Q: How does a nanobody grip a site where a loop offers exposed backbone, hydroxyls and greasy side chains, beside strands that mix aromatic rings with charge? The target is ferrous iron transport protein A from Clostridia.

Target sequence: MTDTILPLSQLPNGAAGTIKYLTAQGQVRRHLLDLGLVAGSRIESIRRSPAGDPTAFNIRGAIIALRNEDADQIFITIDKTMEGKNECHR

Starting nanobody: QVQLQESGGGLVQAGGSLRLSCAASGRTSGINELGWFRKAPGKEREFVAAINLNDGDTYYADSVKGRFAFSRDNAKNTVYLQMNSLKPEDTAVYYCVAVEDDDDPYSGKEPDVYWGQGTQVTVSS

Backbone model:
């Protein structure tokens, strides 16, 4: 079953996903790619600021902050498999 | 090889409703997601809504939750976006999007993404 592709802004706090593609163009696209936001990379949402913008993400072990404007230009799949139904700390 | 035709746009007063339609044609058997994006002048294109065609799950941008809803006609290969309680901020060109992604997590292949031509929605105050 193919997972739904959604913008990064739809990734819940504490959840992880996999980057599929970017709609960003020009300098914004280059900046996002330089941060490691490339297809196949795993990304985790760490914390949304109290104001709702920006949100901190973990990409390849680096912590980055992205505003919703940029996050809406990054598209991911969110982990929604059978594995995700169990909040296991083991 | 997939064609998307949007319809249902128009001019409406704030608080009003419109229903957008997206009809997919061509080689549609590999399409696993349909969605809507919108672009307002001076803004980046933004996500509005998506539906997973395999399980029927729907997803909405926070700005439209509770006001916009998907439905679909299984016999017509058509999805609809019901837009209620429209605001001037909803004014944009709305694009239907179809996504074809494979099940192979190791392929590394980007999905095939097909865009419609867009339909104008204008909400007057």
């Amino acid at each position: 079953m193919t997972d739904t592709i959604l913008p990064l802004s739809q990734l819940p706090n504490g959840a992880a996903g996999t980057i599929k593609y970017l709609t960003a163009q020009g300098q914004v696209r280059r900046h996002l790619l330089d941060l490691g936001l490339v297809a196949g990379s795993r990304i985790e949402s760490i914390r949304r600021s109290p104001a709702g913008d920006p949100t901190a993400f973990n990409i390849r072990g680096a912590i980055i902050a992205l505003r919703n404007e940029d996050a809406d230009q990054i598209f991911i799949t969110i982990d929604k498999t059978m594995e995700g139904k169990n909040e296991c700390h083991r | 090889q997939v064609q998307l035709q949007e319809s249902g746009g128009g001019l409406v007063q704030a608080g009003g409703s419109l229903r957008l339609s997206c009809a997919a044609s061509g080689r549609t058997s590999g399409i696993n997601e349909l969605g809507w994006f919108r672009k307002a002048p001076g803004k980046e294109r933004e996500f509005v809504a998506a539906i997973n065609l395999n399980d029927g799950d729907t997803y909405y941008a926070d700005s439209v939750k509770g006001r916009f809803a998907f439905s679909r006609d299984n016999a017509k290969n058509t999805v609809y976006l019901q837009m209620n309680s429209l605001k001037p901020e909803d004014t944009a060109v709305y694009y239907c999007v179809a996504v074809e992604d494979d099940d192979d997590p190791y392929s590394g292949k980007e999905p095939d993404v097909y865009w419609g031509q867009g339909t104008q929605v204008t909400v007057s105050s």

A: It needs polar and nonpolar contacts close together. Everything here, structures and binding outcomes alike, is computed rather than measured. Numbering runs sequentially along each chain, not by an antibody scheme.

At the start, the binder's CDR1 and CDR2 lie along the target's N-terminal loop, CDR3 reaches from that loop to target Lys20 and Tyr21, and framework Phe37 and Phe47 meet target Phe75 and Leu6, Pro7 and Gln10, respectively. Each mutant of the binder is compared with the baseline, the best design so far.

Q: Is aspartate 101 to tyrosine predicted to improve or spoil binding?

A: To spoil it badly. In CDR3, Asp101 rests against target Thr2 and Ile5 and forms a salt bridge with Lys20. The mutant has no reliable placement on the target. Trading a charge pair for a bulky ring may be too much in these surroundings.

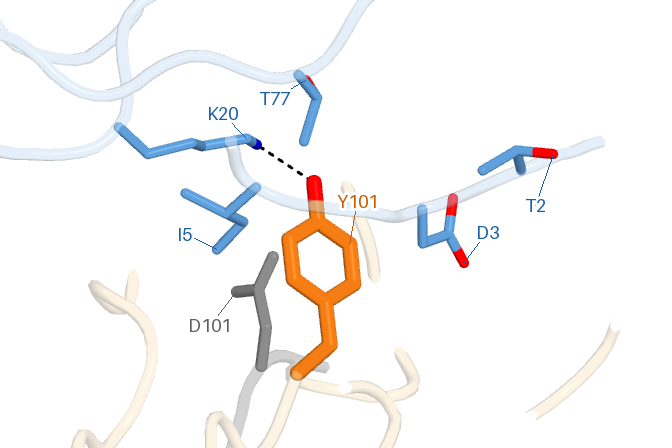
Aspartate 101 to tyrosine near target Thr2, Ile5 and Lys20, with the old side chain gray, the new one orange and target residues blue. Throughout, dashed lines are the polar contacts of just the one model drawn; some don't hold up in repeat predictions, and the text doesn't count them.

Q: With asparagine 52 to serine and proline 111 to leucine, is binding predicted to be stronger?

A: No, it appears comparable, so the baseline stays. In CDR2, Ser52 only grazes target Thr4, giving up asparagine's hydrogen bonds to Thr4 and the Thr2 backbone. In CDR3, Leu111 loses proline's packing on target Ile5 and Tyr21 but forms a backbone hydrogen bond with Lys20, something proline cannot donate. Binder Glu110 gains a salt bridge to target Arg29 while Asp101 loses its own. Gains and losses may cancel.

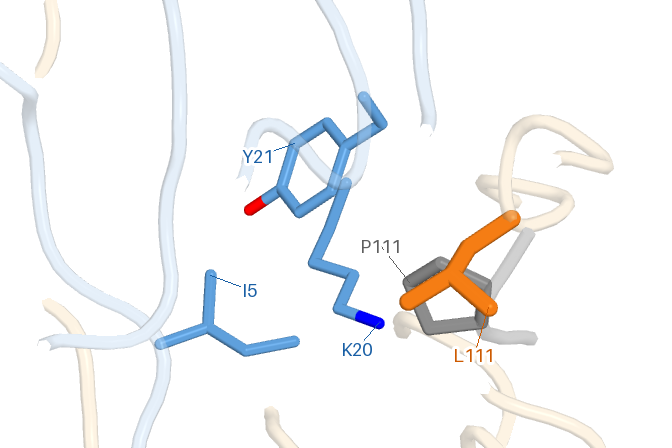
Proline 111 to leucine, with target Ile5, Lys20 and Tyr21.

Q: Is tyrosine 59 to leucine a predicted improvement on the baseline?

A: No, a large step backward. Tyr59 in CDR2 lies against target Thr4 and Leu6, and with leucine the complex becomes uncertain. Hydrophobicity alone seems a poor substitute for the broad, flat ring.

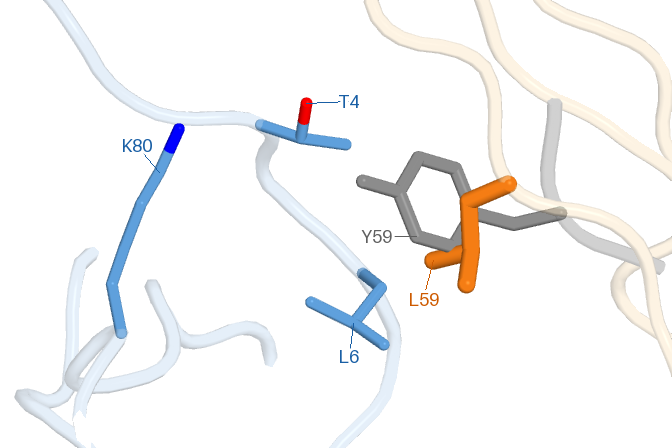
Tyrosine 59 to leucine, with target Thr4, Leu6 and Lys80.

Q: Are glutamate 33 to isoleucine and tyrosine 59 to glutamate, together, predicted to be deleterious?

A: Yes, severely. Glu33 in CDR1 packs against target Thr4 and Ile5 and hydrogen-bonds to the Ile5 backbone. An isoleucine side chain cannot make that bond, and Glu59 puts a charge where the ring meets target Leu6. No dependable pose emerges, and either mutation could be responsible.

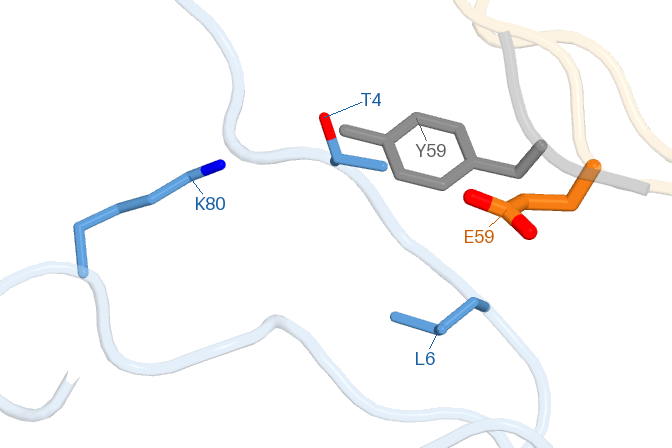
Tyrosine 59 to glutamate, with target Thr4, Leu6 and Lys80.

Q: Does tyrosine 59 to lysine tend to help or harm predicted binding?

A: It harms it greatly, again leaving no convincing complex. A flexible, charged chain probably covers target Thr4 and Leu6 less well than a rigid ring.

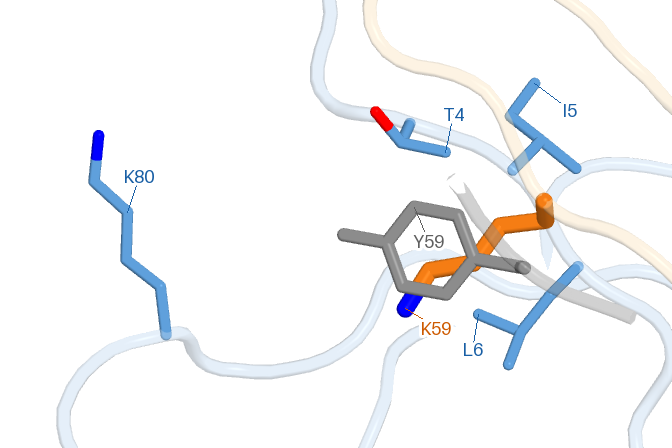
Tyrosine 59 to lysine, with target Thr4, Ile5, Leu6 and Lys80.

Q: Is the asparagine 54 to aspartate mutant predicted to bind more strongly?

A: Yes, and it becomes the baseline. Asn54 in CDR2 only brushes target Met1 and Thr2. Asp54 settles against Met1 and hydrogen-bonds to the Thr2 backbone. The shapes are nearly identical, so the gain plausibly comes from the carboxylate being a stronger acceptor.

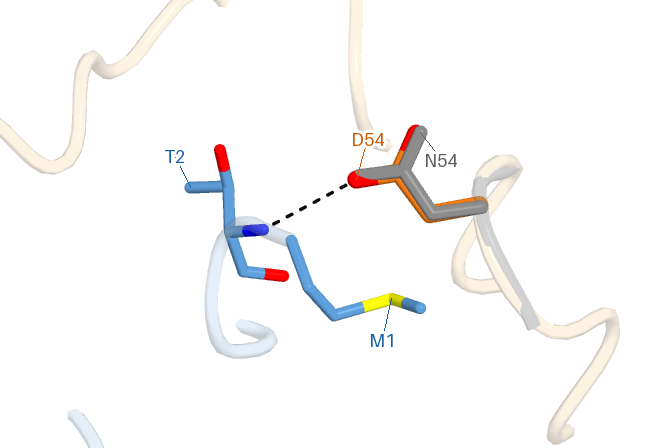
Asparagine 54 to aspartate, with target Met1 and Thr2.

Q: Do tyrosine 59 to histidine and aspartate 103 to alanine improve on that baseline?

A: No, the prediction is a step backward. His59 still meets target Thr4 and Leu6, consistent with a ring suiting this spot. In CDR3, Asp103's faint contact with target Met1 and Thr2 disappears with alanine, while binder Asn32 and Asp54 gain hydrogen bonds to Thr2. These contacts do not clearly explain the decline or assign it to one mutation.

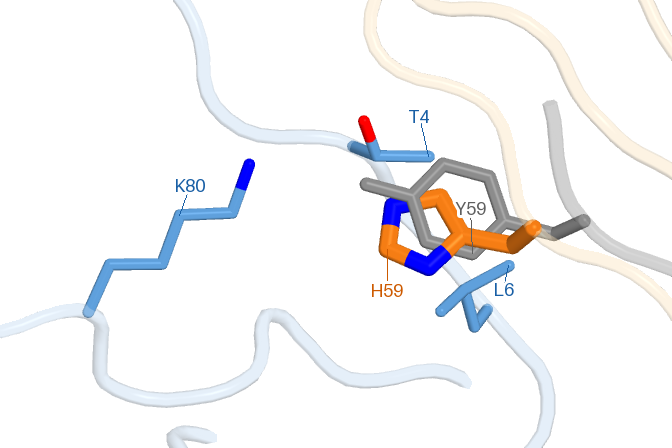
Tyrosine 59 to histidine, with target Thr4, Leu6 and Lys80.

Q: With Asp54 in place, is aspartate 101 to tyrosine deleterious?

A: Yes, it is predicted to be much weaker. Aspartate's salt bridge to target Lys20 is removed, and once more no trustworthy pose forms. The CDR2 gain does not compensate.

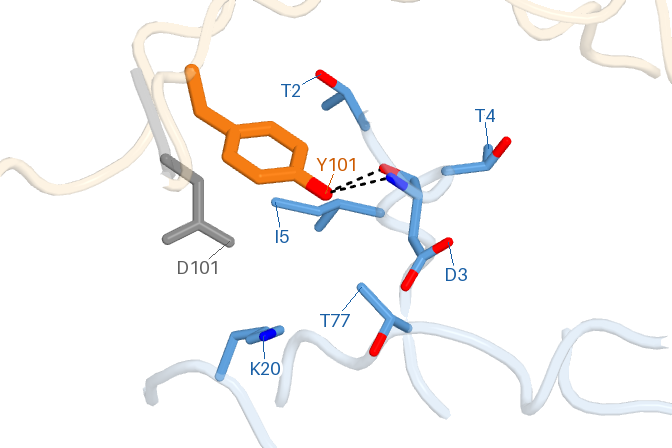
Aspartate 101 to tyrosine, with target Thr2 through Ile5, Lys20 and Thr77.

Q: Does glutamate 33 to asparagine, combined with aspartate 101 to tyrosine, improve or spoil predicted binding?

A: It improves it, and both mutations enter the baseline. Asn33 keeps glutamate's packing on target Thr4 and Ile5 and the bond to the Ile5 backbone. Tyr101 lies against target Ile5, Lys20 and Thr77, with a hydrogen bond to Lys20 replacing the salt bridge. Binder Phe37 and Phe47 also gain contact with target Asp72.

This differs from the previous mutant only at position 33, so asparagine is what makes tyrosine acceptable, perhaps because a shorter, neutral neighbor lets the ring settle beside target Ile5. Its effect without Tyr101 is unknown.

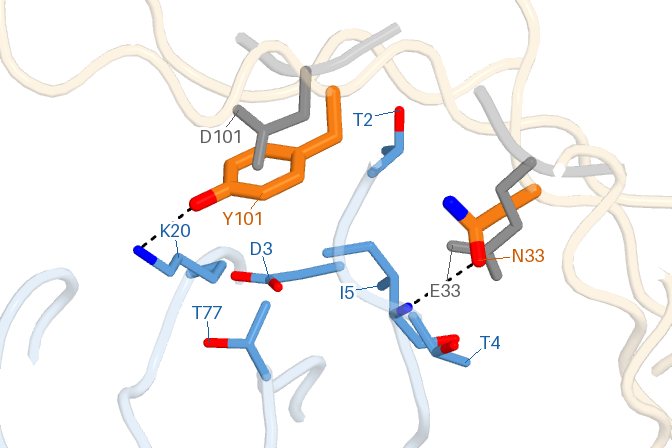
Aspartate 101 to tyrosine and glutamate 33 to asparagine, with target Thr2 through Ile5, Lys20 and Thr77.

Q: Is tyrosine 101 to arginine predicted to strengthen binding?

A: No, it appears weaker. Arg101 keeps none of the ring's contacts and finds no lasting partner. The binder shifts, and its Phe37 and Phe47 leave target Asp72. A positive charge probably sits poorly near target Lys20, which both aspartate and tyrosine can engage.

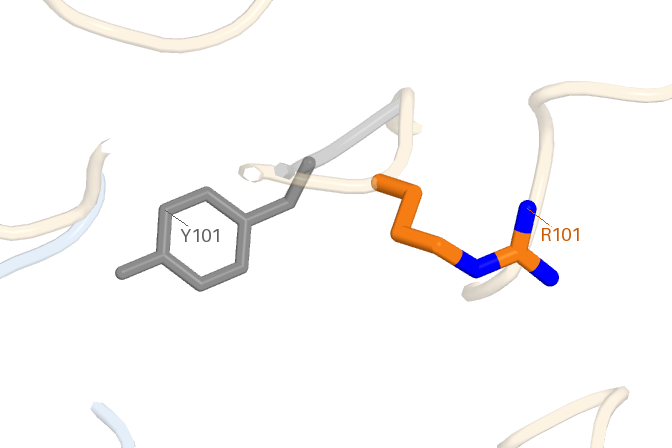
Tyrosine 101 to arginine, with the two binders superimposed and no target residue near enough to be drawn.

Q: Is asparagine 33 to alanine expected to beat the baseline?

A: No, it falls far behind, with no well-defined complex. A methyl group cannot hydrogen-bond to the target's Ile5 backbone and presumably offers less surface to Thr4 and Ile5.

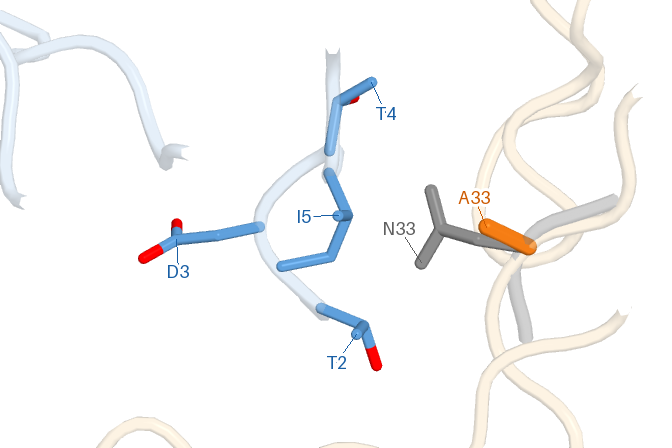
Asparagine 33 to alanine, laid onto the baseline's pose, with target Thr2 through Ile5.

Q: Is valine 99 to tyrosine deleterious in the predictions?

A: Yes, strongly. This CDR3 position touches target Ile5 and Phe75 with either side chain. However, binder Val113 loses target Phe75, and binder Asp103 moves off target Asp3, losing a backbone hydrogen bond along with a like-charge encounter. New salt bridges from binder Asp55 and Asp57 to target Lys80 do not make up the loss. The ring may be too large for the space valine fills.

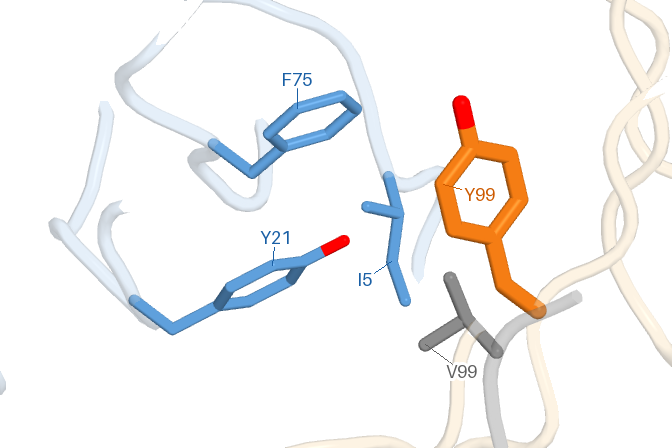
Valine 99 to tyrosine, with target Ile5, Tyr21 and Phe75.

Q: Which way does asparagine 33 to serine move predicted binding?

A: Sharply downward, and the binder's placement becomes unreliable. Serine can form hydrogen bonds, but it may be too short to reach the target's Ile5 backbone while packing against Thr4.

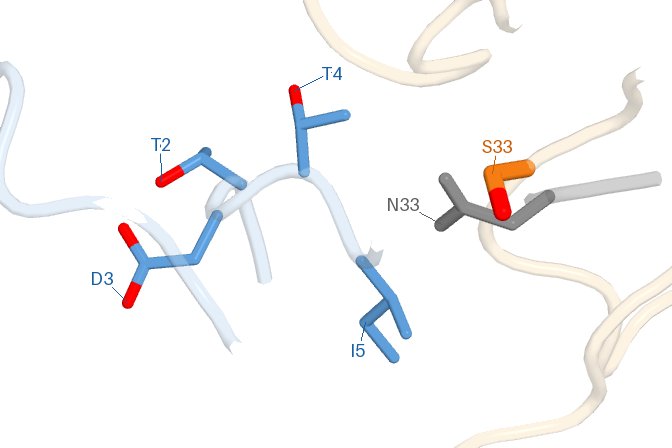
Asparagine 33 to serine, with target Thr2 through Ile5.

Q: Does the mutant with asparagine 33 to threonine and valine 113 to phenylalanine appear to bind more strongly?

A: No, it is predicted to bind more weakly. Thr33 only skims target Thr4 and Ile5, without the backbone bond. In CDR3, Phe113 keeps valine's contacts with target Tyr21 and Phe75 and adds Ile5, while binder Trp115 leaves target Thr23. The loss at position 33 is a plausible cause, but the two mutations cannot be separated.

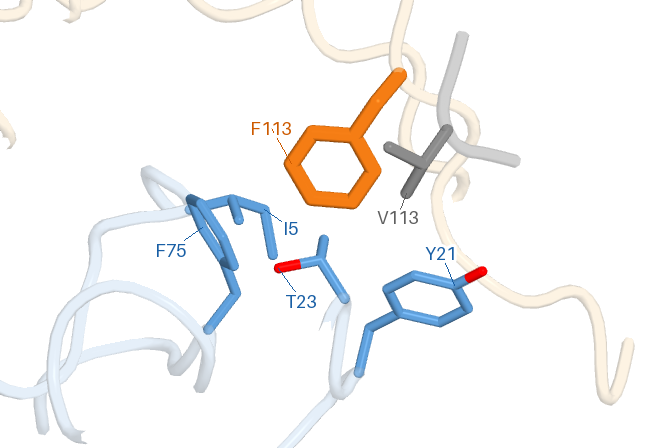
Valine 113 to phenylalanine, with target Ile5, Tyr21, Thr23 and Phe75.

Q: Is asparagine 33 to glutamine a predicted advance on the baseline?

A: No, a major setback. Gln33 keeps the bond to the target's Ile5 backbone and still touches Thr4, but no longer packs against Ile5. Binder Phe37 and Phe47 also lose target Asp72. One extra methylene seems to disturb the wider fit even with the hydrogen bond intact.

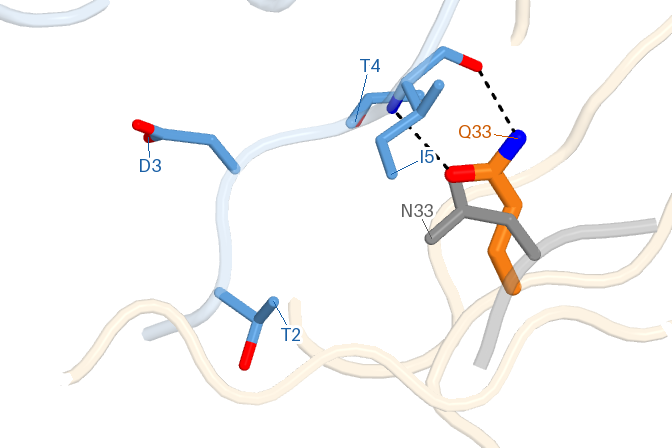
Asparagine 33 to glutamine, with target Thr2 through Ile5.

Q: Is aspartate 55 to serine predicted to be deleterious?

A: No, it is advantageous and joins the baseline. Asp55 in CDR2 has no consistent target partner, whereas Ser55 rests against target Met1. A small, neutral residue may approach methionine more easily than a strongly hydrated carboxylate, especially next to the binder's already negative Asp54.

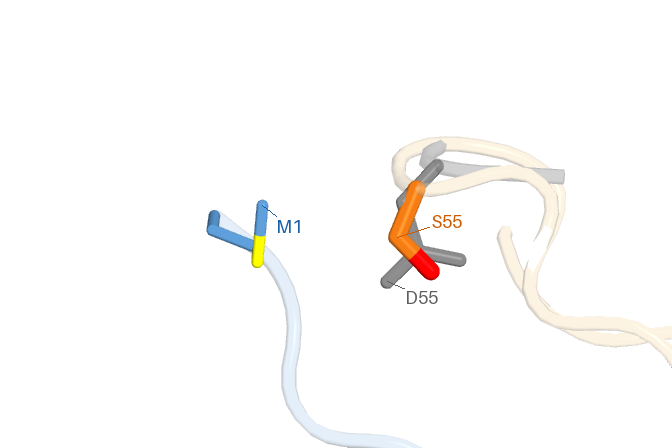
Aspartate 55 to serine, with target Met1.

Q: Does asparagine 33 to glutamate improve or spoil predicted binding?

A: It spoils it severely. In this baseline, Asn33 hydrogen-bonds to the backbones of target Asp3 and Ile5 and packs against Thr4 and Ile5. Glutamate leaves no credible pose. It serves alongside Asp101 in the starting design, so the trouble seems to be its pairing with Tyr101.

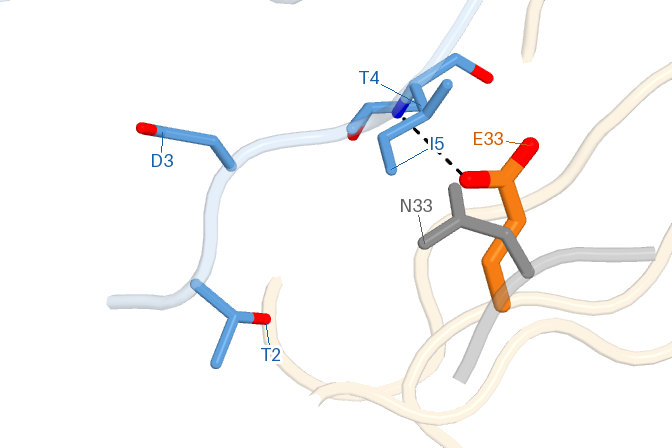
Asparagine 33 to glutamate, with target Thr2 through Ile5.

Q: Which design comes out best?

A: The one carrying glutamate 33 to asparagine, asparagine 54 to aspartate, aspartate 55 to serine and aspartate 101 to tyrosine. It is predicted to bind far better than the start, with a confidently modelled interface.

Final nanobody: QVQLQESGGGLVQAGGSLRLSCAASGRTSGINNLGWFRKAPGKEREFVAAINLDSGDTYYADSVKGRFAFSRDNAKNTVYLQMNSLKPEDTAVYYCVAVEYDDDPYSGKEPDVYWGQGTQVTVSS

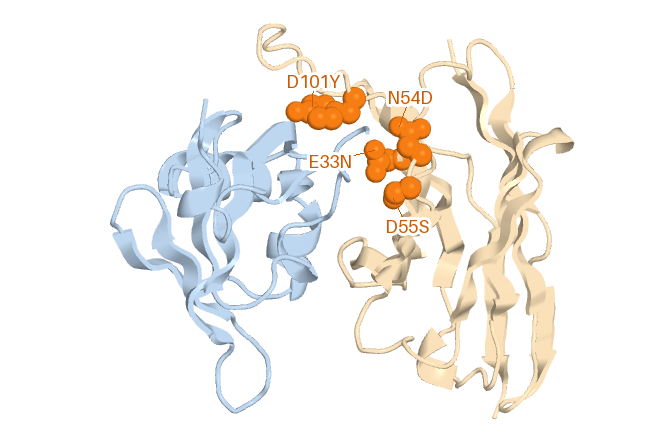
The whole final complex, with the target pale blue, the binder pale orange and side chains that differ from the start as orange spheres.

Q: What does this target want from a binder?

A: The predictions favor a close fit along its N-terminal loop. Binder position 33 is best as a short, neutral amide bonding to the backbone of target Asp3 and Ile5, paired with Tyr101 against target Ile5, Lys20 and Thr77. In CDR2, they favor an acceptor at 54 for target Thr2, a small neutral residue at 55 beside Met1, and tyrosine at 59 across Thr4 and Leu6. Compact Val99 suits the space by target Ile5. Around this core, binder Phe37, Phe47, Pro111 and Val113 cover target Asp72, Phe75, Pro7 and Tyr21.

The predictions disfavor leucine or lysine at 59, a bulky ring at 99, arginine at 101 and, with Tyr101 present, anything tried at 33 that is shorter or longer than asparagine. Positions 33 and 101 are best chosen together, since the same tyrosine is disfavored with glutamate and favored with asparagine.